# Fitting a nanobody to a response regulator domain

The target is a response regulatory domain-containing protein from Rhodobacterales. The site spans helices, strands and loops, where many acidic side chains lie among hydrophobic ones.

Target sequence: MRVLFVDDEADILELIEIAIDFEDDIHPVFAPSGLEAIELIQAEPFDVIVLDVMMPWPDGPEVLRIARSAENQNNAKIVMCTAKTSPEDEQELRALGADHVLHKPFKPLKLADYLRNL

Starting nanobody: EVQLVESGGGLVQPGGSLRLSCAASGFTVSYYFMSWVRQAPGKGLEWIGRIRPVLPPDYNPSLKSLVTISRDNSKNTLYLQMNSLRAEDTATYYCAKPPGGEKANGGVDGLDYWGQGTTVTVSS

Predicted complex (target, then binder):
Amino acid sequence: MRVLFVDDEADILELIEIAIDFEDDIHPVFAPSGLEAIELIQAEPFDVIVLDVMMPWPDGPEVLRIARSAENQNNAKIVMCTAKTSPEDEQELRALGADHVLHKPFKPLKLADYLRNL
Amino acid sequence: EVQLVESGGGLVQPGGSLRLSCAASGFTVSYYFMSWVRQAPGKGLEWIGRIRPVLPPDYNPSLKSLVTISRDNSKNTLYLQMNSLRAEDTATYYCAKPPGGEKANGGVDGLDYWGQGTTVTVSS
Repeated sequence: MRVLFVDDEADILELIEIAIDFEDDIHPVFAPSGLEAIELIQAEPFDVIVLDVMMPWPDGPEVLRIARSAENQNNAKIVMCTAKTSPEDEQELRALGADHVLHKPFKPLKLADYLRNL
Repeated sequence: EVQLVESGGGLVQPGGSLRLSCAASGFTVSYYFMSWVRQAPGKGLEWIGRIRPVLPPDYNPSLKSLVTISRDNSKNTLYLQMNSLRAEDTATYYCAKPPGGEKANGGVDGLDYWGQGTTVTVSS
């Protein structure tokens, strides 16, 4: 499983890499910005894209829009990470093309099983 | 396509220092796990360490005090700094990468892309 993790907070990317270090079936790529995420999305296909909503521009929704336009990402599942918990916020992300919404804070030790069950 | 080219090997005296380079093309080094591996004459492959996308490099415990792995993203190049070299460090040194962003977890298994190697000879 090829997974792109996009978050501008270095501490979050560190926690994710630690959490999946022993998971042999999860092959991560990390993007610390929307610009780097777009570069990676255009360069290679992913099985899952885990995408933070709140980032400096290009933000999560803009990266989502680009990923949904990319032919090499037609089979990718896109998970949006947000601290917002309202059904209206989740519906908005799904209307933009998100397959799933993961609420922050999430438990790093549960991340691998969450990804396997998408 | 992935290409890896090592350079910087040569003859060095005991106690000396040397920095090896691994010029990469076909991918961006900062996004992927990559390893340094060496092979002394007549010996098996020995994993030196790996650079990780986010976390600091990790090393073979027996070599940790002698080596430092780093990268220069502007040159798309991986480095191996070696210090206090001894005759037993005479080897061919390789940079290597697993396929598709896989983690090279402390070993030589699963490293599918290799450079040609650069030879280091430590001799008085």

Numbering runs sequentially along each chain, not by an antibody scheme. All structures and shifts in binding described here are computed; none is measured. Each variant is made from, and compared with, the best design so far, called the template.

## 1. P53I

Can isoleucine replace proline in the binder's CDR2 loop? With P53I, predicted affinity falls sharply. Pro53 rests against target Phe30, while the variant yields no reliable bound structure. Proline's ring may hold the loop in shape, and it stays.

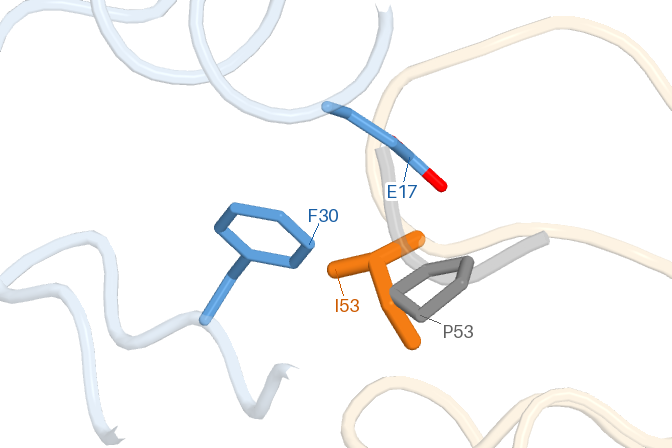
P53I near target Glu17 and Phe30, with the old side chain gray, the new one orange and target residues blue. These views use one predicted model apiece and draw its polar contacts as dashes; the discussion ignores those that don't recur across predictions.

## 2. F33Y and G100R

What happens when F33Y in CDR1 accompanies G100R in CDR3? Predicted affinity rises greatly, and this becomes the template.

Binder Phe33 lies against target Glu17 and Pro28; tyrosine keeps the Pro28 contact and hydrogen-bonds to Glu17. Position 100 only grazes target Arg2, before and after. Binder Tyr31 and Asn105 gain hydrogen bonds to target Glu36 and Asp24, respectively. The added hydroxyl plausibly helps, but neither change is tested alone.

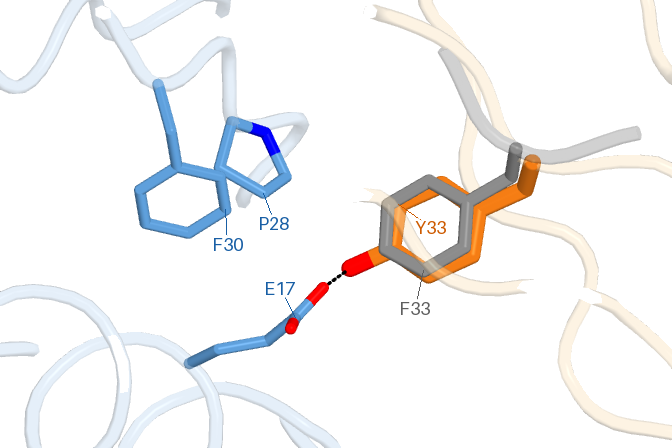
F33Y beside target Glu17, Pro28 and Phe30.

## 3. N105R

How does a longer, charged side chain fare at binder position 105? N105R is predicted to improve binding and is carried forward.

Asparagine hydrogen-bonds to target Asp24. Arginine forms a salt bridge there, lies along target Asp21 and Phe22, and bonds to Asp21's backbone. Its reach and charge seem to suit this acidic patch, although binder Tyr33 loses target Pro28 and binder Arg100 now sits near the like-charged target Arg2.

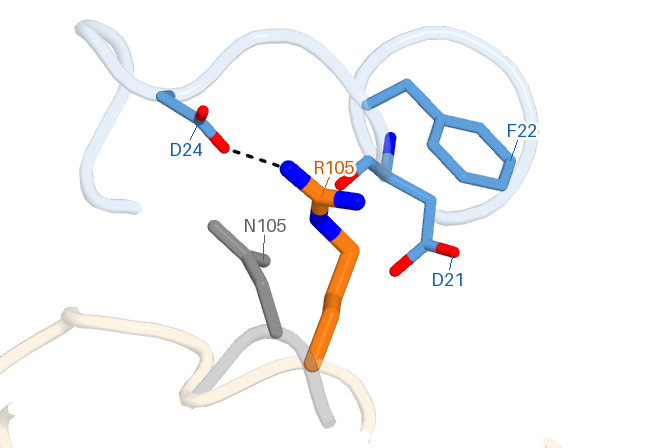
N105R with target Asp21, Phe22 and Asp24.

## 4. K103I

Would a hydrophobic residue serve at binder position 103? K103I is predicted to impair binding severely. Isoleucine preserves contact with target Asp21 and Pro28, but loses lysine's hydrogen bonds to the backbone of Glu23 and Ile26. Binder Arg105 also stops packing against Asp21. This spot apparently needs a hydrogen-bond donor, and lysine remains.

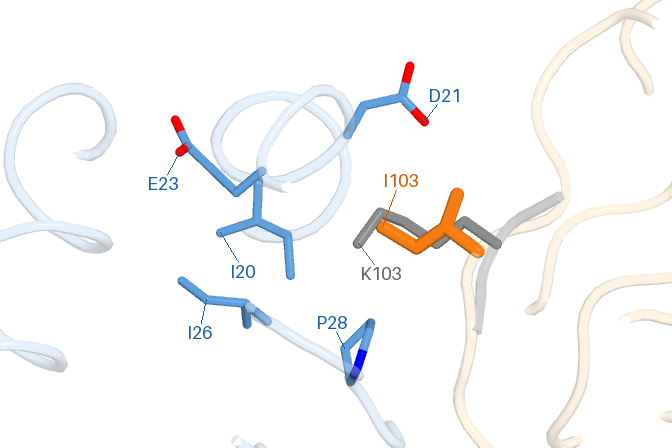
K103I among target Ile20, Asp21, Glu23, Ile26 and Pro28.

## 5. Y31P and Y33T

What if Y31P and Y33T shrink two CDR1 side chains? Predicted affinity falls steeply. In the template, Tyr31 hydrogen-bonds to target Glu36 and Glu39 and touches Leu40, while Tyr33 bonds to target Glu17. The variant cannot be placed with confidence, so lost rings and a proline-distorted loop are only possible explanations. Neither change is kept.

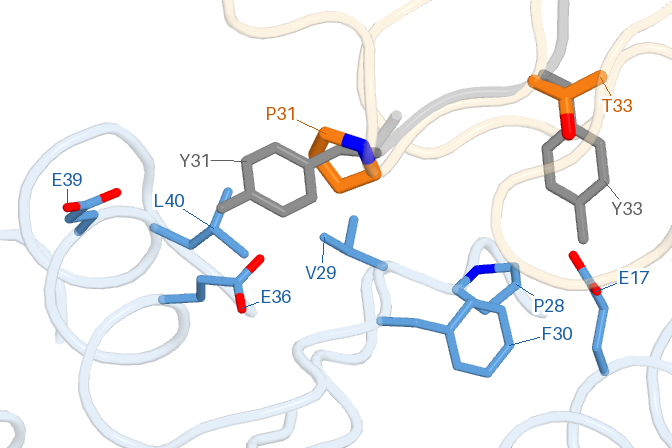
Y31P and Y33T with target residues including Glu17, Glu36, Glu39 and Leu40.

## 6. R100S

And if binder Arg100 becomes a small polar residue? Predicted affinity rises with R100S, which enters the template.

In the outgoing template, arginine forms a salt bridge with target Glu44, but also presses against target Arg2, bonding to it through the binder backbone. Serine hydrogen-bonds to both without bringing positive charges together. That relief may outweigh losing the salt bridge and binder Tyr31's bond to target Glu36.

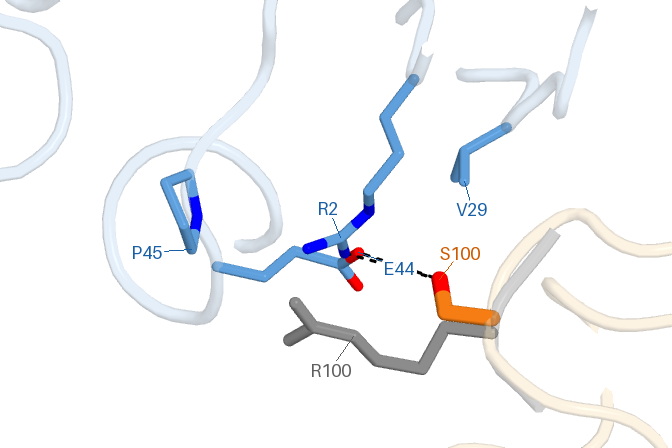
R100S near target Arg2, Val29, Glu44 and Pro45.

## 7. G101L

What does a side chain do next door, at binder Gly101? G101L brings a large fall in predicted affinity and is dropped.

Glycine skims target His27, Pro28 and Val29, whereas leucine packs against Arg2, His27 and Val29. Meanwhile binder Tyr32 loses its bond to target Glu44, and binder Tyr31 switches its bond from target Glu39 to Glu36. Bulk here may displace CDR1.

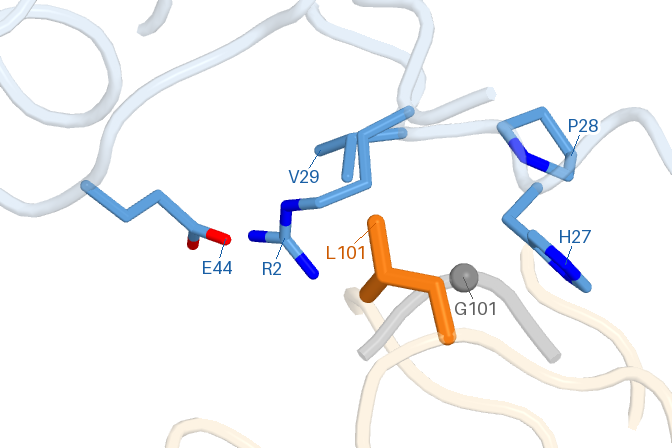
G101L facing target Arg2, His27, Pro28, Val29 and Glu44.

## 8. R50M

Can methionine, long but uncharged, stand in for binder Arg50? R50M is predicted to impair binding greatly. The salt bridge to target Asp21 disappears, and methionine finds no lasting partner. Binder Ser100 and Lys103 also lose bonds to target Glu44 and Ile20, respectively. Arg50 stays, its charge pair probably steadying the wider interface.

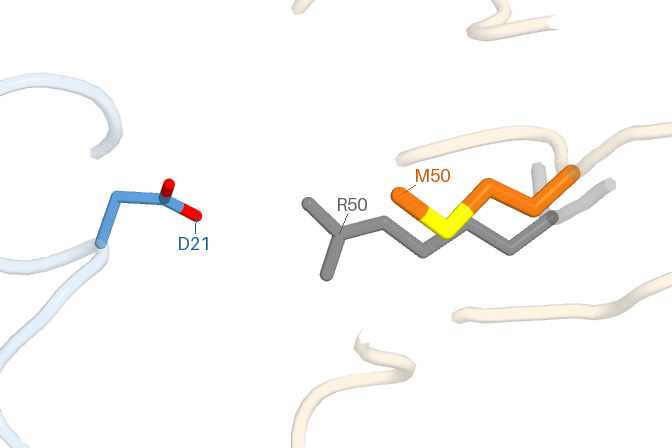
R50M opposite target Asp21.

## 9. K103H

How does histidine compare with binder Lys103? Predicted affinity falls with K103H, so the template stands.

Histidine retains contact with target Asp21 and Pro28 and bonds to the backbone of Glu23 and Ile26, but loses the bond lysine makes in this template to Ile20's backbone. Binder Arg52 gains a salt bridge to Asp21. Keeping some backbone bonding may explain why histidine costs less than isoleucine.

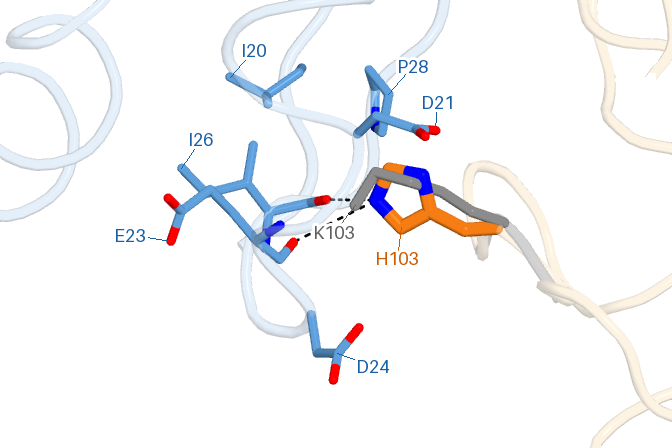
K103H amid target Ile20, Asp21, Glu23, Asp24, Ile26 and Pro28.

## 10. Y31M and Y32W

What comes of making CDR1 more hydrophobic with Y31M and Y32W? The pair is predicted to impair binding and is set aside.

The tyrosines' hydrogen bonds to target Glu39 and Glu44 vanish. Methionine instead meets target Phe30 and Pro32, and tryptophan meets Val29 and Leu40. The new packing seems not to repay the lost polar contacts, though the changes cannot be judged separately.

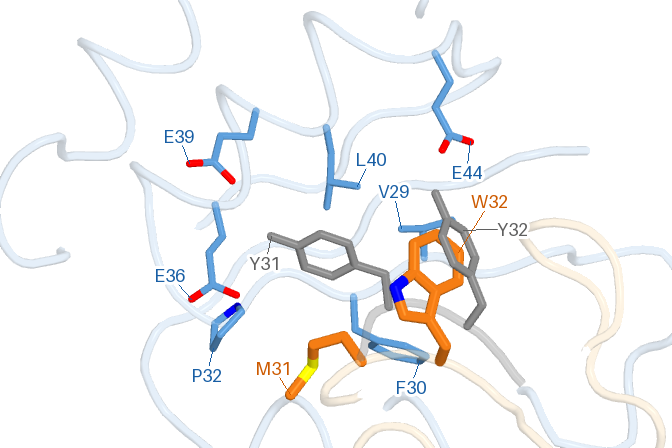
Y31M and Y32W with target residues including Val29, Phe30, Pro32, Glu39, Leu40 and Glu44.

## 11. R50Y

Could a polar aromatic residue take binder Arg50's place? With R50Y, predicted affinity falls far below the template's. Tyrosine can donate a hydrogen bond, yet makes no stable target contact to replace the salt bridge with Asp21. Like methionine, it suggests that arginine's charge and reach matter.

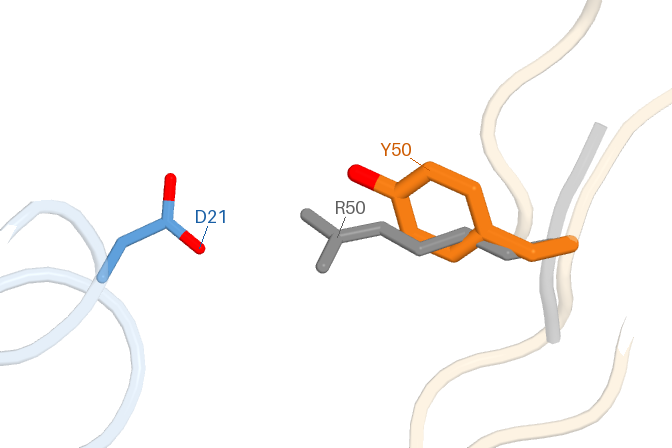
R50Y beside target Asp21.

## 12. Y32H

Does a smaller ring suit binder position 32? Y32H is predicted to impair binding, and tyrosine remains. Its hydrogen bond to target Glu44 is lost, and histidine makes no persistent contact, probably because it is too short to span the gap.

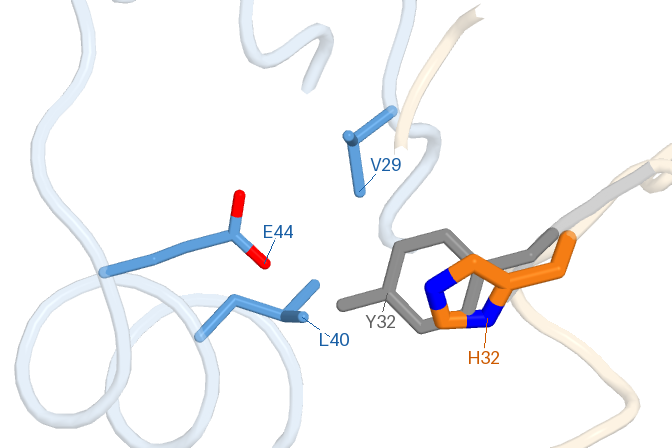
Y32H near target Val29, Leu40 and Glu44.

## 13. S100G

What if binder position 100 returns to glycine? Predicted affinity falls with S100G. Serine's hydrogen bonds to target Arg2 and Glu44 give way to a faint touch on Arg2. Serine, which stays, thus appears to contribute something beyond removing arginine's charge.

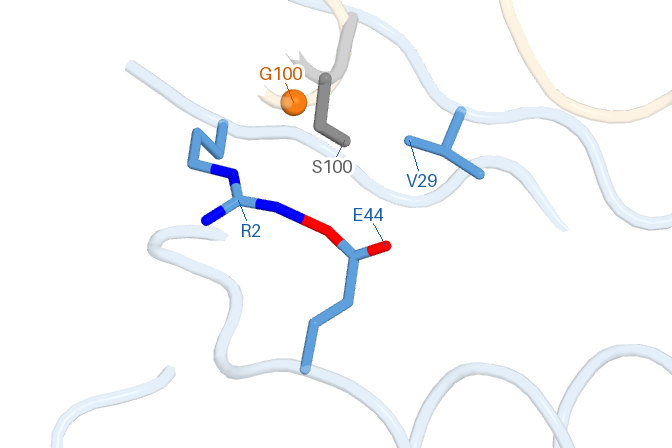
S100G with target Arg2, Val29 and Glu44.

## 14. T28S

Does the methyl group of binder Thr28 matter? T28S leaves predicted affinity about the same and is not adopted. Threonine merely brushes target Glu39, and serine has no regular partner, consistent with a position at the interface's edge.

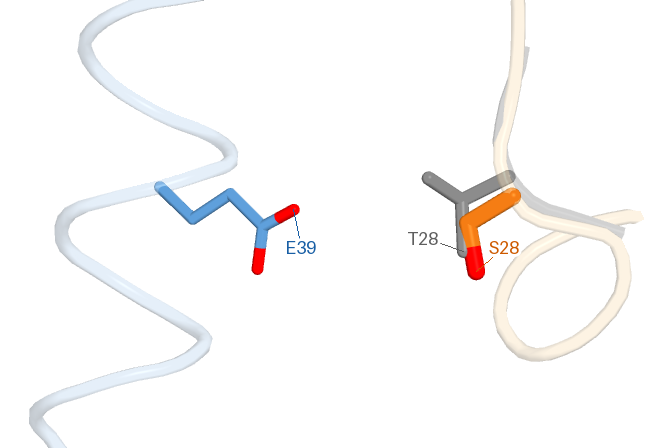
T28S near target Glu39.

## 15. G101Q

How does a flexible, polar side chain fare at binder position 101? G101Q is predicted to impair binding heavily, so glycine stays.

Where glycine scarcely meets the target, glutamine lies against Arg2 and Val29. Binder Tyr33, Ser100 and Arg105 all lose contacts. Since leucine is also costly, size or the loss of glycine's backbone freedom is a likelier cause than polarity.

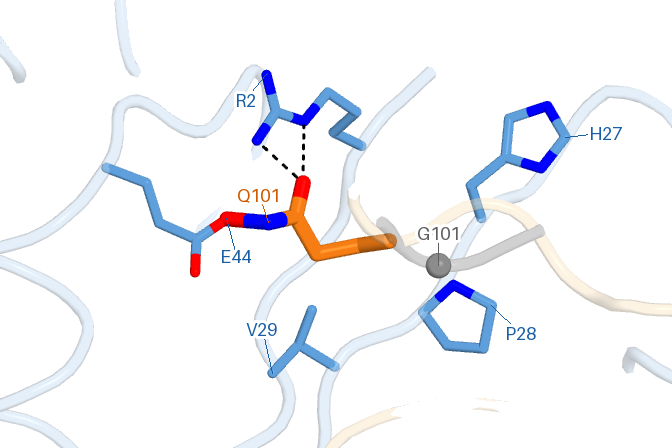
G101Q facing target Arg2, His27, Pro28, Val29 and Glu44.

## 16. Y31H and G107S

What follows from pairing Y31H with G107S? Predicted affinity is essentially unchanged, and the template is retained.

Histidine keeps tyrosine's packing against target Glu36 and Leu40, and exchanges the hydrogen bond to Glu39 for one to Phe30's backbone. Binder position 107 has no sustained target contact either way. The exchange may be roughly even, although Y31H is not tested alone.

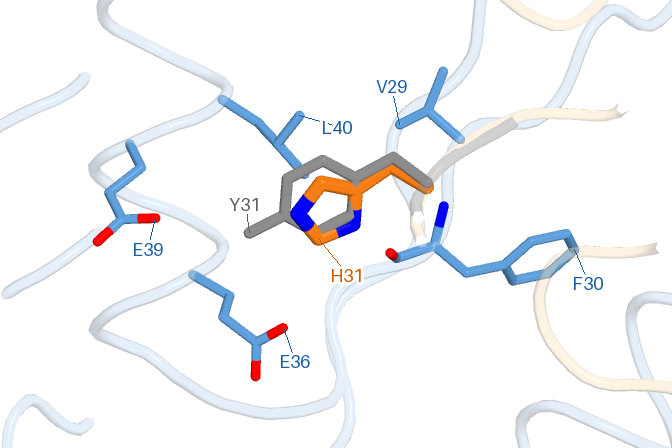
Y31H among target Val29, Phe30, Glu36, Glu39 and Leu40.

## What this target asks of a binder

The best design is variant 6, which differs from the start by F33Y, G100S and N105R and has far higher predicted affinity.

Its sequence: EVQLVESGGGLVQPGGSLRLSCAASGFTVSYYYMSWVRQAPGKGLEWIGRIRPVLPPDYNPSLKSLVTISRDNSKNTLYLQMNSLRAEDTATYYCAKPPSGEKARGGVDGLDYWGQGTTVTVSS

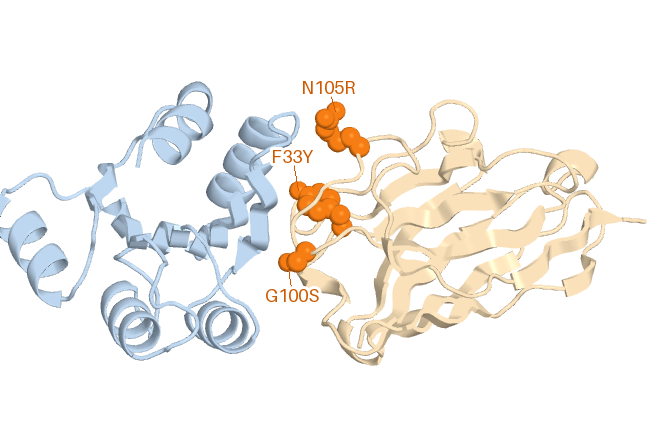
The final complex, with the target pale blue, the binder pale orange and side chains that differ from the start as orange spheres.

The predictions favor long, positive side chains around the target stretch from Ile20 to Ile26: binder Arg50 pairs with Asp21, Arg105 pairs with Asp24, and Lys103 donates hydrogen bonds to the backbone. They also favor tyrosines at binder positions 31 to 33, facing target glutamates, though histidine appears tolerable at 31. At binder position 100, small, neutral serine suits the opposite charges of target Arg2 and Glu44. Binder Pro53, Val54 and Leu55 cover the patch around target Leu13, Ile18 and Phe30, although only the proline is tested.

The predictions argue against neutralizing Arg50, replacing Lys103 or Pro53, shortening Tyr32, or adding bulk at Gly101. On this surface, extra packing seems to help predicted binding only when the surrounding polar contacts survive.